Scientist: We have a nanobody against a DUF3501 family protein from a Deltaproteobacteria bacterium.

The target is: MMRPIALEDILGGERYASRRDAIRRRVIAHKQARRVAVGDRMTFLFEDRATVWYQVQEMLWVERITDLERMREELAVYNELLPGPAELSSTLLIAIDDARRVRDELQRLMGIDRHVRLEVGSAARIAGVFEGGRHTDEKLSTVQYVRFPLDPTLLARVATGAPLTLVVDHPNYRGRVPLPEPVRASLAADLGDPAVADRALREVRDGS

The starting binder is: EVQLVESGGGLVQAGGSLRLSCVASGITVRSSDIAWYRQPPGNERDWVATIARVFSDEADSVKGRFTVSRDNAKNTLYLQMNSLEPEDTATYYCWDHSEQIWGQGTLVTVSS

A model of the two together, with the target as the first chain:
């Protein structure tokens, strides 16, 4: 569905530096249609070519990476975040405001990987699929990578306008968020038209 | 031994900028989930920003003004703070999730 970020998508250091403030403003605006808060501690960012491009472009620029082989290696890592065919990809951030409670709150949220779903219309459910965590610590990472694979029937419904609700249903953390129309439309467009993701990257990078 | 050492704090006028650094040893920032928190005088520490392998985000209260980033070659995190306001006055800490440790903090004072 989405094309990987390629070397041709990357701005050279001086060109990026001169455009950076404008790019950052456009990325912030773009993310408004990609972010969903569930309760006061969890935010999902639905990833696309624009969001992933920005992350790798910033990293390359901060680290001053200009070696092409190194750049290809980094692109490969960041491209793993892009959604595959017939799926949505999101990053879940768990941000616990009270530092005194961070350890205890993360402990209470253990098992969250089995309690996230996307609901399509009134009845259909898509379970969130979490990337594996750390085996030796049994600790919950504050950043999780969550995918929502869609079968062909659900894909068609979502692409043509079905309402979406993001649900977290953990015994210690519950929330249901009907996606605001700008968010629903942005996700549906990604699933329905491959060119949308290409345009999103060009708009944040170049200003359309 | 794992350590996080913050630096870059200081006194700055409202509207100004600072860049904070958090130098890590004993862990690799490239693969770690690390956060910035801040503690205003007389208050609790509040979350400011998080960076992970391929993701970063900032709290709504600072979004657009603050940017978290890192330099993997230097094993260092940064917090770029722009358009500073007096309410940003706090001691800023970095926190590593995997080892659940804090740095010593660096003080930022924003005067009007």
């Amino acid at each position: 569905m989405m094309r990987p970020i390629a070397l041709e998508d990357i701005l050279g250091g001086e060109r990026y530096a001169s455009r950076r403030d404008a790019i950052r403003r456009r990325v912030i605006a773009h993310k408004q249609a990609r972010r969903v808060a569930v309760g006061d501690r969890m935010t999902f960012l639905f990833e696309d070519r624009a969001t992933v491009w920005y992350q790798v472009q910033e990293m390359l620029w901060v680290e001053r990476i200009t070696d092409l082989e190194r750049m290809r290696e980094e692109l490969a890592v960041y491209n793993e975040l892009l959604p595959g065919p017939a799926e949505l990809s999101s990053t879940l951030l768990i941000a616990i405001d009270d530092a005194r409670r961070v350890r205890d709150e993360l402990q209470r949220l253990m098992g969250i990987d089995r309690h996230v779903r996307l609901e399509v219309g009134s009845a259909a459910r898509i379970a969130g699929v979490f990337e594996g965590g750390r085996h030796t610590d049994e600790k919950l990472s504050t950043v999780q990578y969550v995918r929502f694979p869609l079968d062909p029937t659900l894909l068609a419904r979502v692409a043509t306008g079905a309402p979406l609700t993001l649900v977290v249903d953990h015994p210690n953390y519950r929330g249901r968020v009907p996606l605001p129309e700008p968010v629903r439309a942005s996700l549906a467009a990604d699933l329905g038209d491959p060119a949308v993701a290409d345009r999103a990257l060009r708009e944040v990078r170049d200003g359309s | 031994e794992v350590q996080l050492v913050e630096s870059g704090g200081g006194l700055v006028q409202a509207g100004g900028s600072l860049r904070l650094s958090c130098v890590a040893s004993g862990i690799t920032v490239r693969s770690s989930d690390i956060a910035w928190y801040r503690q205003p005088p007389g208050n609790e520490r509040d979350w400011v920003a998080t960076i992970a392998r391929v993701f970063s985000d900032e709290a709504d209260s600072v979004k657009g003004r603050f940017t978290v980033s890192r330099d993997n070659a230097k094993n260092t995190l940064y917090l770029q703070m722009n358009s500073l306001e007096p309410e940003d006055t706090a001691t800023y800490y970095c926190w590593d999730h995997s080892e659940q440790i804090w740095g010593q903090g660096t003080l930022v004072t924003v005067s009007s």

How does it sit?

Colleague: Its CDR2 lies against the target's strands around Leu93 and Val143, CDR3 reaches the loop from Lys139 to Thr142, and the framework leans on neighboring helices. Numbering is sequential along each chain, not by an antibody scheme. All structures and binding effects here are computed rather than measured, and may be mistaken.

Scientist: How does V54Y, in CDR2, alter the interaction?

Colleague: It is predicted to stay about the same. Val54 rests against the target's Tyr78, Leu81 and Tyr145. Tyrosine keeps these and reaches Val77, but the binder's Arg45 and His97 lose contacts elsewhere. The starting design remains the parent, our best so far.

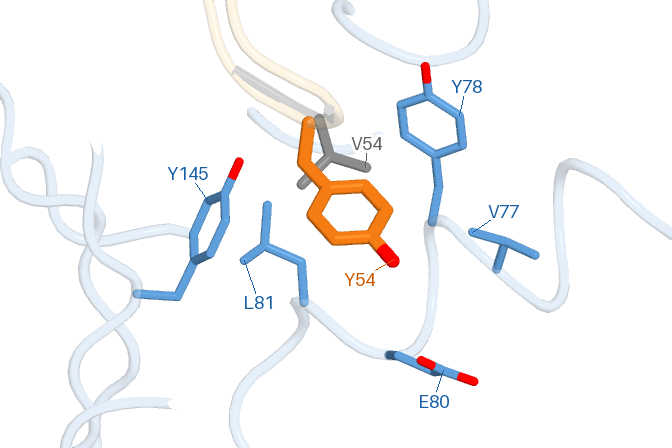
V54Y near the target's Val77, Tyr78, Leu81 and Tyr145, with the old side chain gray, the new one orange and target residues blue. Here and below, any dashes link polar atoms that lie close in one sampled model; some don't hold up in repeat predictions, and the text doesn't count them.

Scientist: Up, down or flat: what does T50S do to binding?

Colleague: Sharply down, in the prediction. Thr50, in CDR2, sits against the target's Leu93, and with serine the mutant has no reliable placement. Serine lacks threonine's methyl group, so that small hydrophobic branch may matter, though there is no trustworthy structure to confirm it.

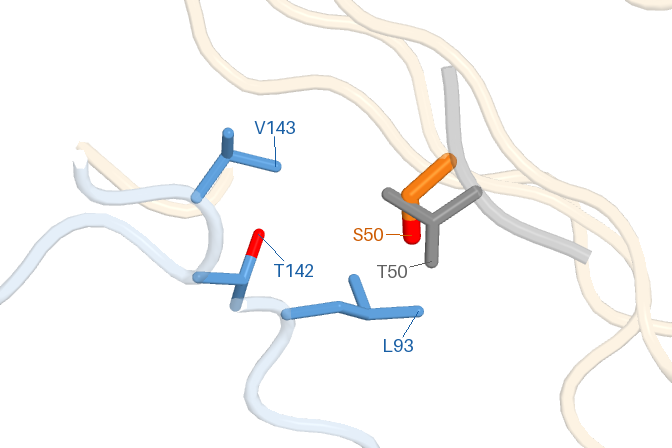
T50S with the target's Leu93, Thr142 and Val143.

Scientist: How does S56A change affinity?

Colleague: It is expected to raise it. Ser56, in CDR2, only grazes the target's Lys31 and Gln55, whereas Ala56 hydrogen-bonds to Gln55 through its backbone. Dropping the hydroxyl may let the loop settle closer. The binder's Glu44 loses its packing against the target's Arg100, but this mutant becomes the parent.

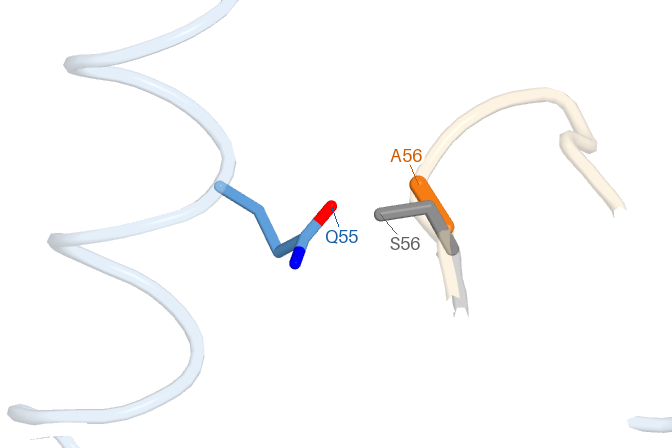
S56A beside the target's Gln55.

Scientist: Is D57N likely to make the binder stickier?

Colleague: No, the prediction is far less sticky. Asp57, in CDR2, forms a salt bridge with the target's Arg35. Asparagine is similar in size but neutral, and merely brushes Leu93, which suggests the charge is what counts. The binder's His97 also loses a hydrogen bond to the target's Leu140.

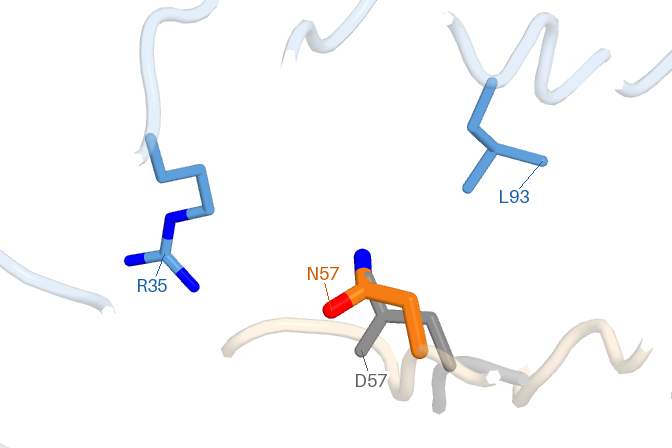
D57N with the target's Arg35 and Leu93.

Scientist: What does A56T do to the interaction?

Colleague: The modelled interaction is diminished. Threonine gives up the backbone hydrogen bond to the target's Gln55, leaving only faint contact there and with Lys31. The binder's Asp33 lets go of the target's Val143, although Asp57 and His97 gain contacts. Both serine and threonine trail alanine, so this spot seems to prefer something small without a hydroxyl.

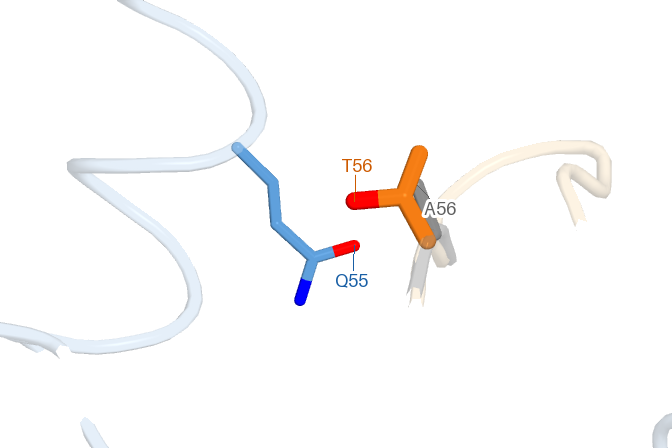
A56T beside the target's Gln55.

Scientist: Up, down or flat for T50N?

Colleague: Predicted binding goes far down. Asparagine still touches the target's Leu93 and adds a hydrogen bond to Thr142, while the binder's Val54 and His97 gain contacts, so the contacts don't explain the drop. Since serine also fares badly, my inference is that threonine's branched, partly hydrophobic shape suits this place.

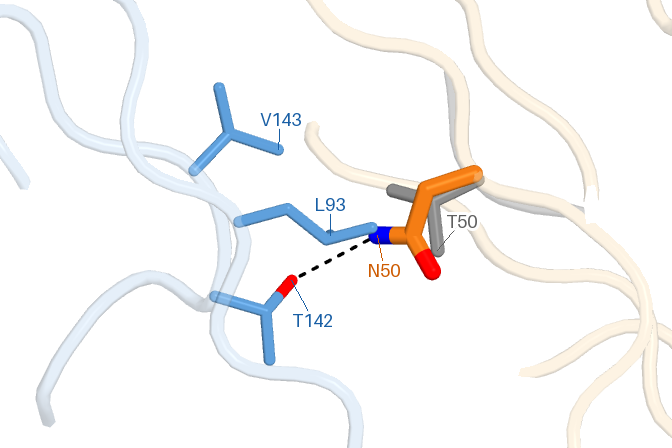
T50N with the target's Leu93, Thr142 and Val143.

Scientist: How does Q100D, in CDR3, affect affinity?

Colleague: It probably raises it, going by the model. Gln100 lies against the target's Arg103, on a helix, and hydrogen-bonds to it. Aspartate makes that a salt bridge, and the opposite charges plausibly account for the gain. The parent now carries S56A/Q100D.

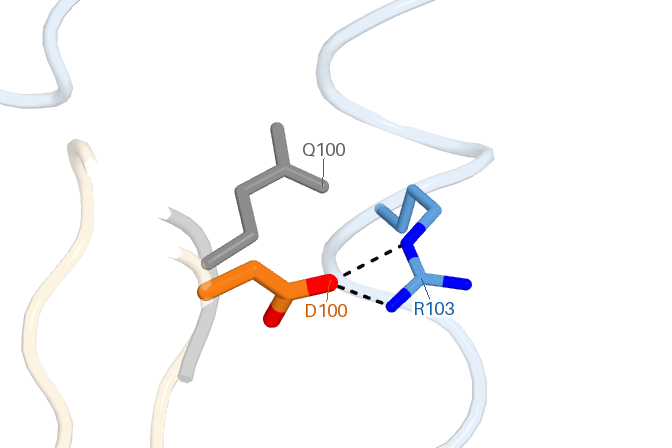
Q100D facing the target's Arg103.

Scientist: Would V54Y make this parent stickier?

Colleague: No, it is predicted to be about unchanged. Tyrosine again adds the target's Val77 to Tyr78, Leu81 and Tyr145, and it makes a backbone hydrogen bond to Tyr145 that valine lacks in this parent. The patch apparently accepts a larger residue without rewarding it, so Val54 stays.

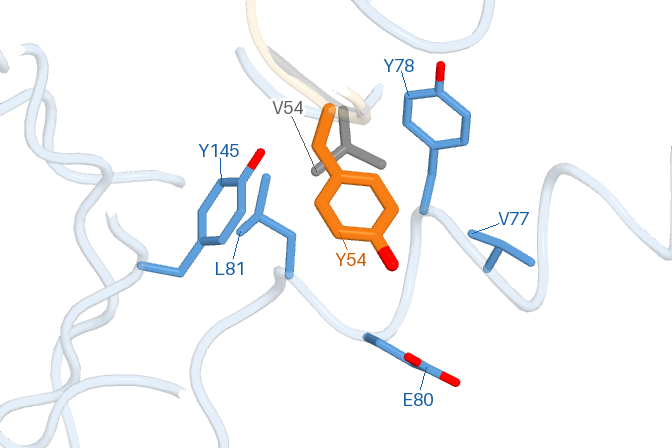
V54Y on the S56A/Q100D parent, near the target's Val77, Tyr78, Leu81 and Tyr145.

Scientist: How does D33Y, in CDR1, alter the interaction?

Colleague: The predicted interaction is greatly diminished. In the parent, Asp33 pairs with the target's Arg134, hydrogen-bonds to the backbone of Thr142 and Val143, and nestles against Val143. With tyrosine, no dependable binding arrangement emerges. A bulky, neutral ring probably cannot stand in for a compact acid here.

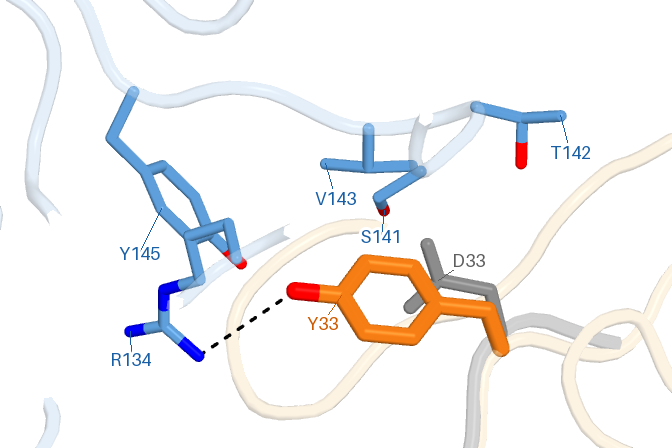
D33Y with the target's Arg134, Ser141, Thr142 and Val143.

Scientist: And D33E: up, down or flat?

Colleague: About flat, as computed. Glutamate leaves the target's Arg134 and Val143 and instead hydrogen-bonds to Ser141 and Thr142, while the binder's Trp95 and His97 lose some packing. The longer acid seems to find comparable polar partners, so that particular salt bridge looks dispensable. The parent keeps Asp33.

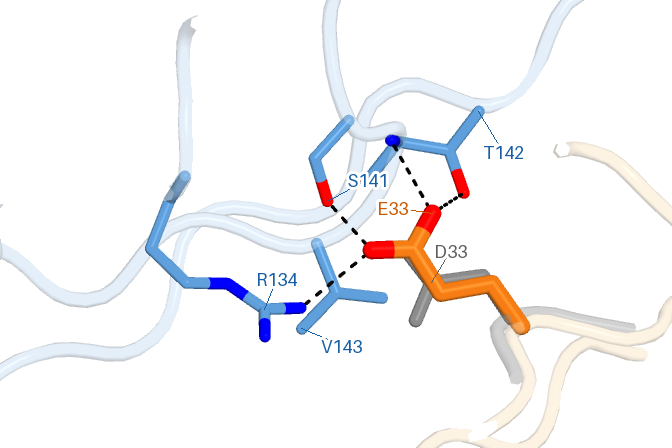
D33E with the target's Arg134, Ser141, Thr142 and Val143.

Scientist: How does F55N change affinity?

Colleague: It is expected to lower it a great deal. Phe55, in CDR2, fills a largely hydrophobic patch formed by the target's Leu45, Thr91, Leu93 and Val143. Asparagine touches Gln55 and hydrogen-bonds to Thr91 and Tyr145, but abandons both leucines and the valine. The binder's Asp33 and Arg53 also lose hydrogen bonds. The new polar contacts seem a poor trade for a buried ring.

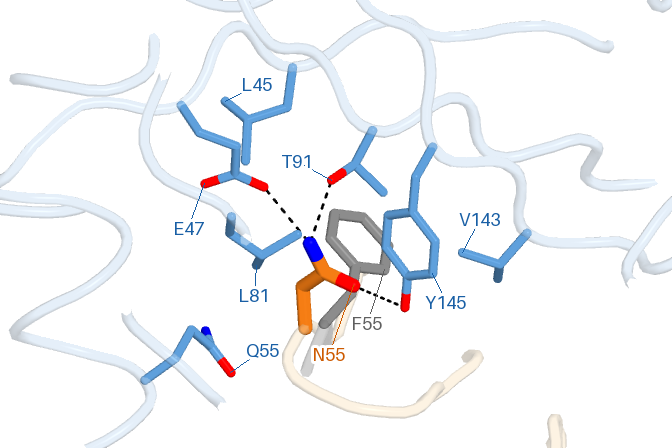
F55N among the target's Leu45, Gln55, Thr91, Val143 and Tyr145.

Scientist: Is D100K likely to be stickier?

Colleague: No, it is modelled as less sticky. Lysine still lies against the target's Arg103, but the salt bridge is gone and positive charge now meets positive charge. The binder's Asp33 and Trp95 lose contacts too, though His97 gains a hydrogen bond. With aspartate ahead of both glutamine and lysine, charge is the likely explanation.

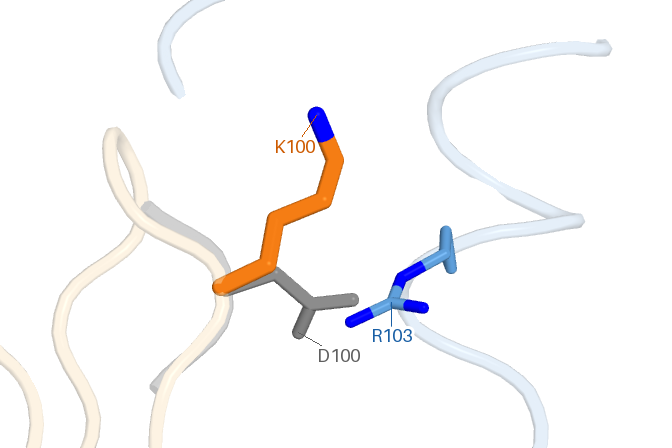
D100K facing the target's Arg103.

Scientist: What does H97N, in CDR3, do to the interaction?

Colleague: The computed interaction is enhanced. His97 leans on the target's Lys139, Ser141 and Thr142 and hydrogen-bonds to the Leu140 backbone. Asparagine keeps that bond and the Ser141 contact, bonds to the Thr142 backbone, and uses its own backbone to bond with Lys139. A compact amide may match this loop's backbone better than a ring does. The swap joins the parent.

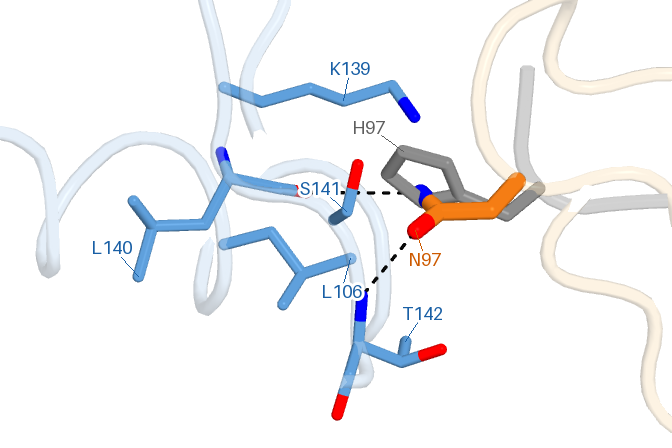
H97N along the target's Lys139, Leu140, Ser141 and Thr142.

Scientist: Up, down or flat for A52L?

Colleague: Down, by prediction. Ala52, in CDR2, touches the target's Val143. Leucine does too, and adds a backbone hydrogen bond to Tyr145. But the binder's Asp33 shifts toward the target's Ser141 and Thr142, losing Arg134 and Val143. The extra bulk may crowd this corner, so alanine stays.

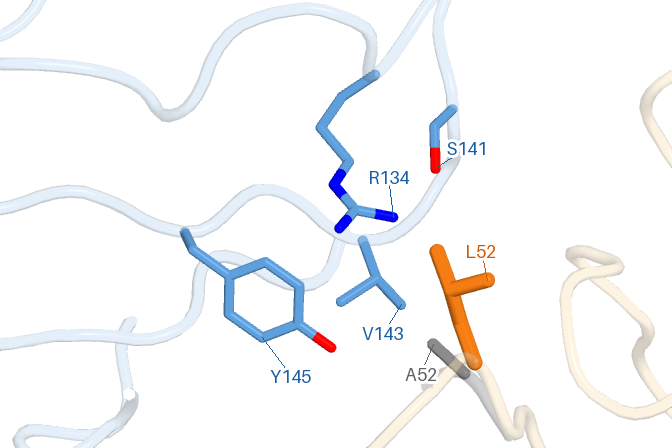
A52L with the target's Arg134, Ser141, Val143 and Tyr145.

Scientist: How does S98W, in CDR3, change affinity?

Colleague: The model suggests little change. Ser98 only skims the target's Thr136 and Lys139, while tryptophan spreads over Arg134, His135, Thr136 and Ser141. The binder's Asp33 and Asn97 gain hydrogen bonds to Ser141, but Asp33 loses its bonds to the target's backbone and its Val143 contact. Gains and losses may cancel, and the parent keeps serine.

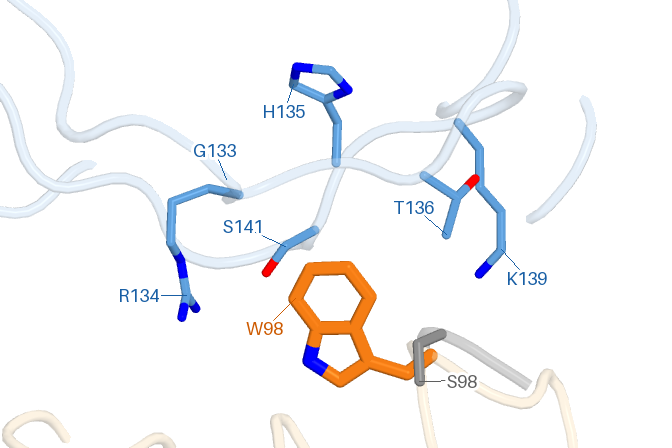
S98W near the target's Arg134, His135, Thr136, Lys139 and Ser141.

Scientist: Which design comes out best overall?

Colleague: The one carrying S56A/H97N/Q100D, which is predicted to bind far better than the start, with a confidently modelled interface.

Its sequence is: EVQLVESGGGLVQAGGSLRLSCVASGITVRSSDIAWYRQPPGNERDWVATIARVFADEADSVKGRFTVSRDNAKNTLYLQMNSLEPEDTATYYCWDNSEDIWGQGTLVTVSS

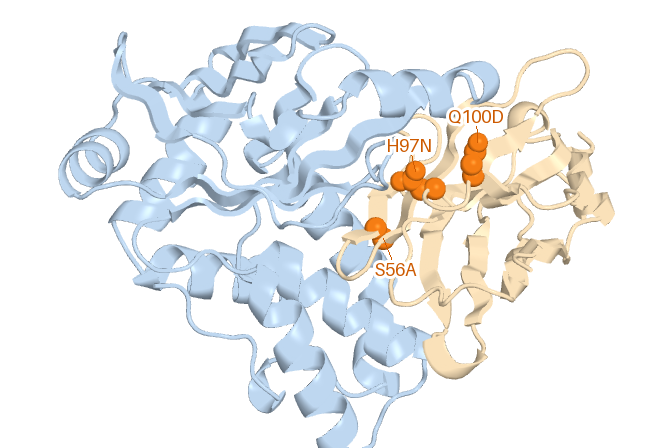
The final complex, with the target pale blue, the binder pale orange and the side chains that differ from the start as orange spheres.

Scientist: So what does this target want from a binder?

Colleague: The predictions favor a hydrophobic center, with the binder's Phe55 and Thr50 against the target's Leu93 patch and small alanines at binder positions 52 and 56. Around it they favor acids: Asp57 for the target's Arg35, Asp100 for its Arg103, and aspartate or glutamate at binder position 33. The binder's Asn97 suits the backbone of the target's loop from Lys139 to Thr142. Framework residues such as Tyr37 and Trp47 also make contact, but no mutant tests them.

On the binder, the predictions argue against serine or asparagine at 50, asparagine at 55 or 57, lysine at 100, tyrosine at 33, leucine at 52 and threonine at 56. Large aromatics at 54 and 98 are tolerated, but their extra contacts bring no predicted gain.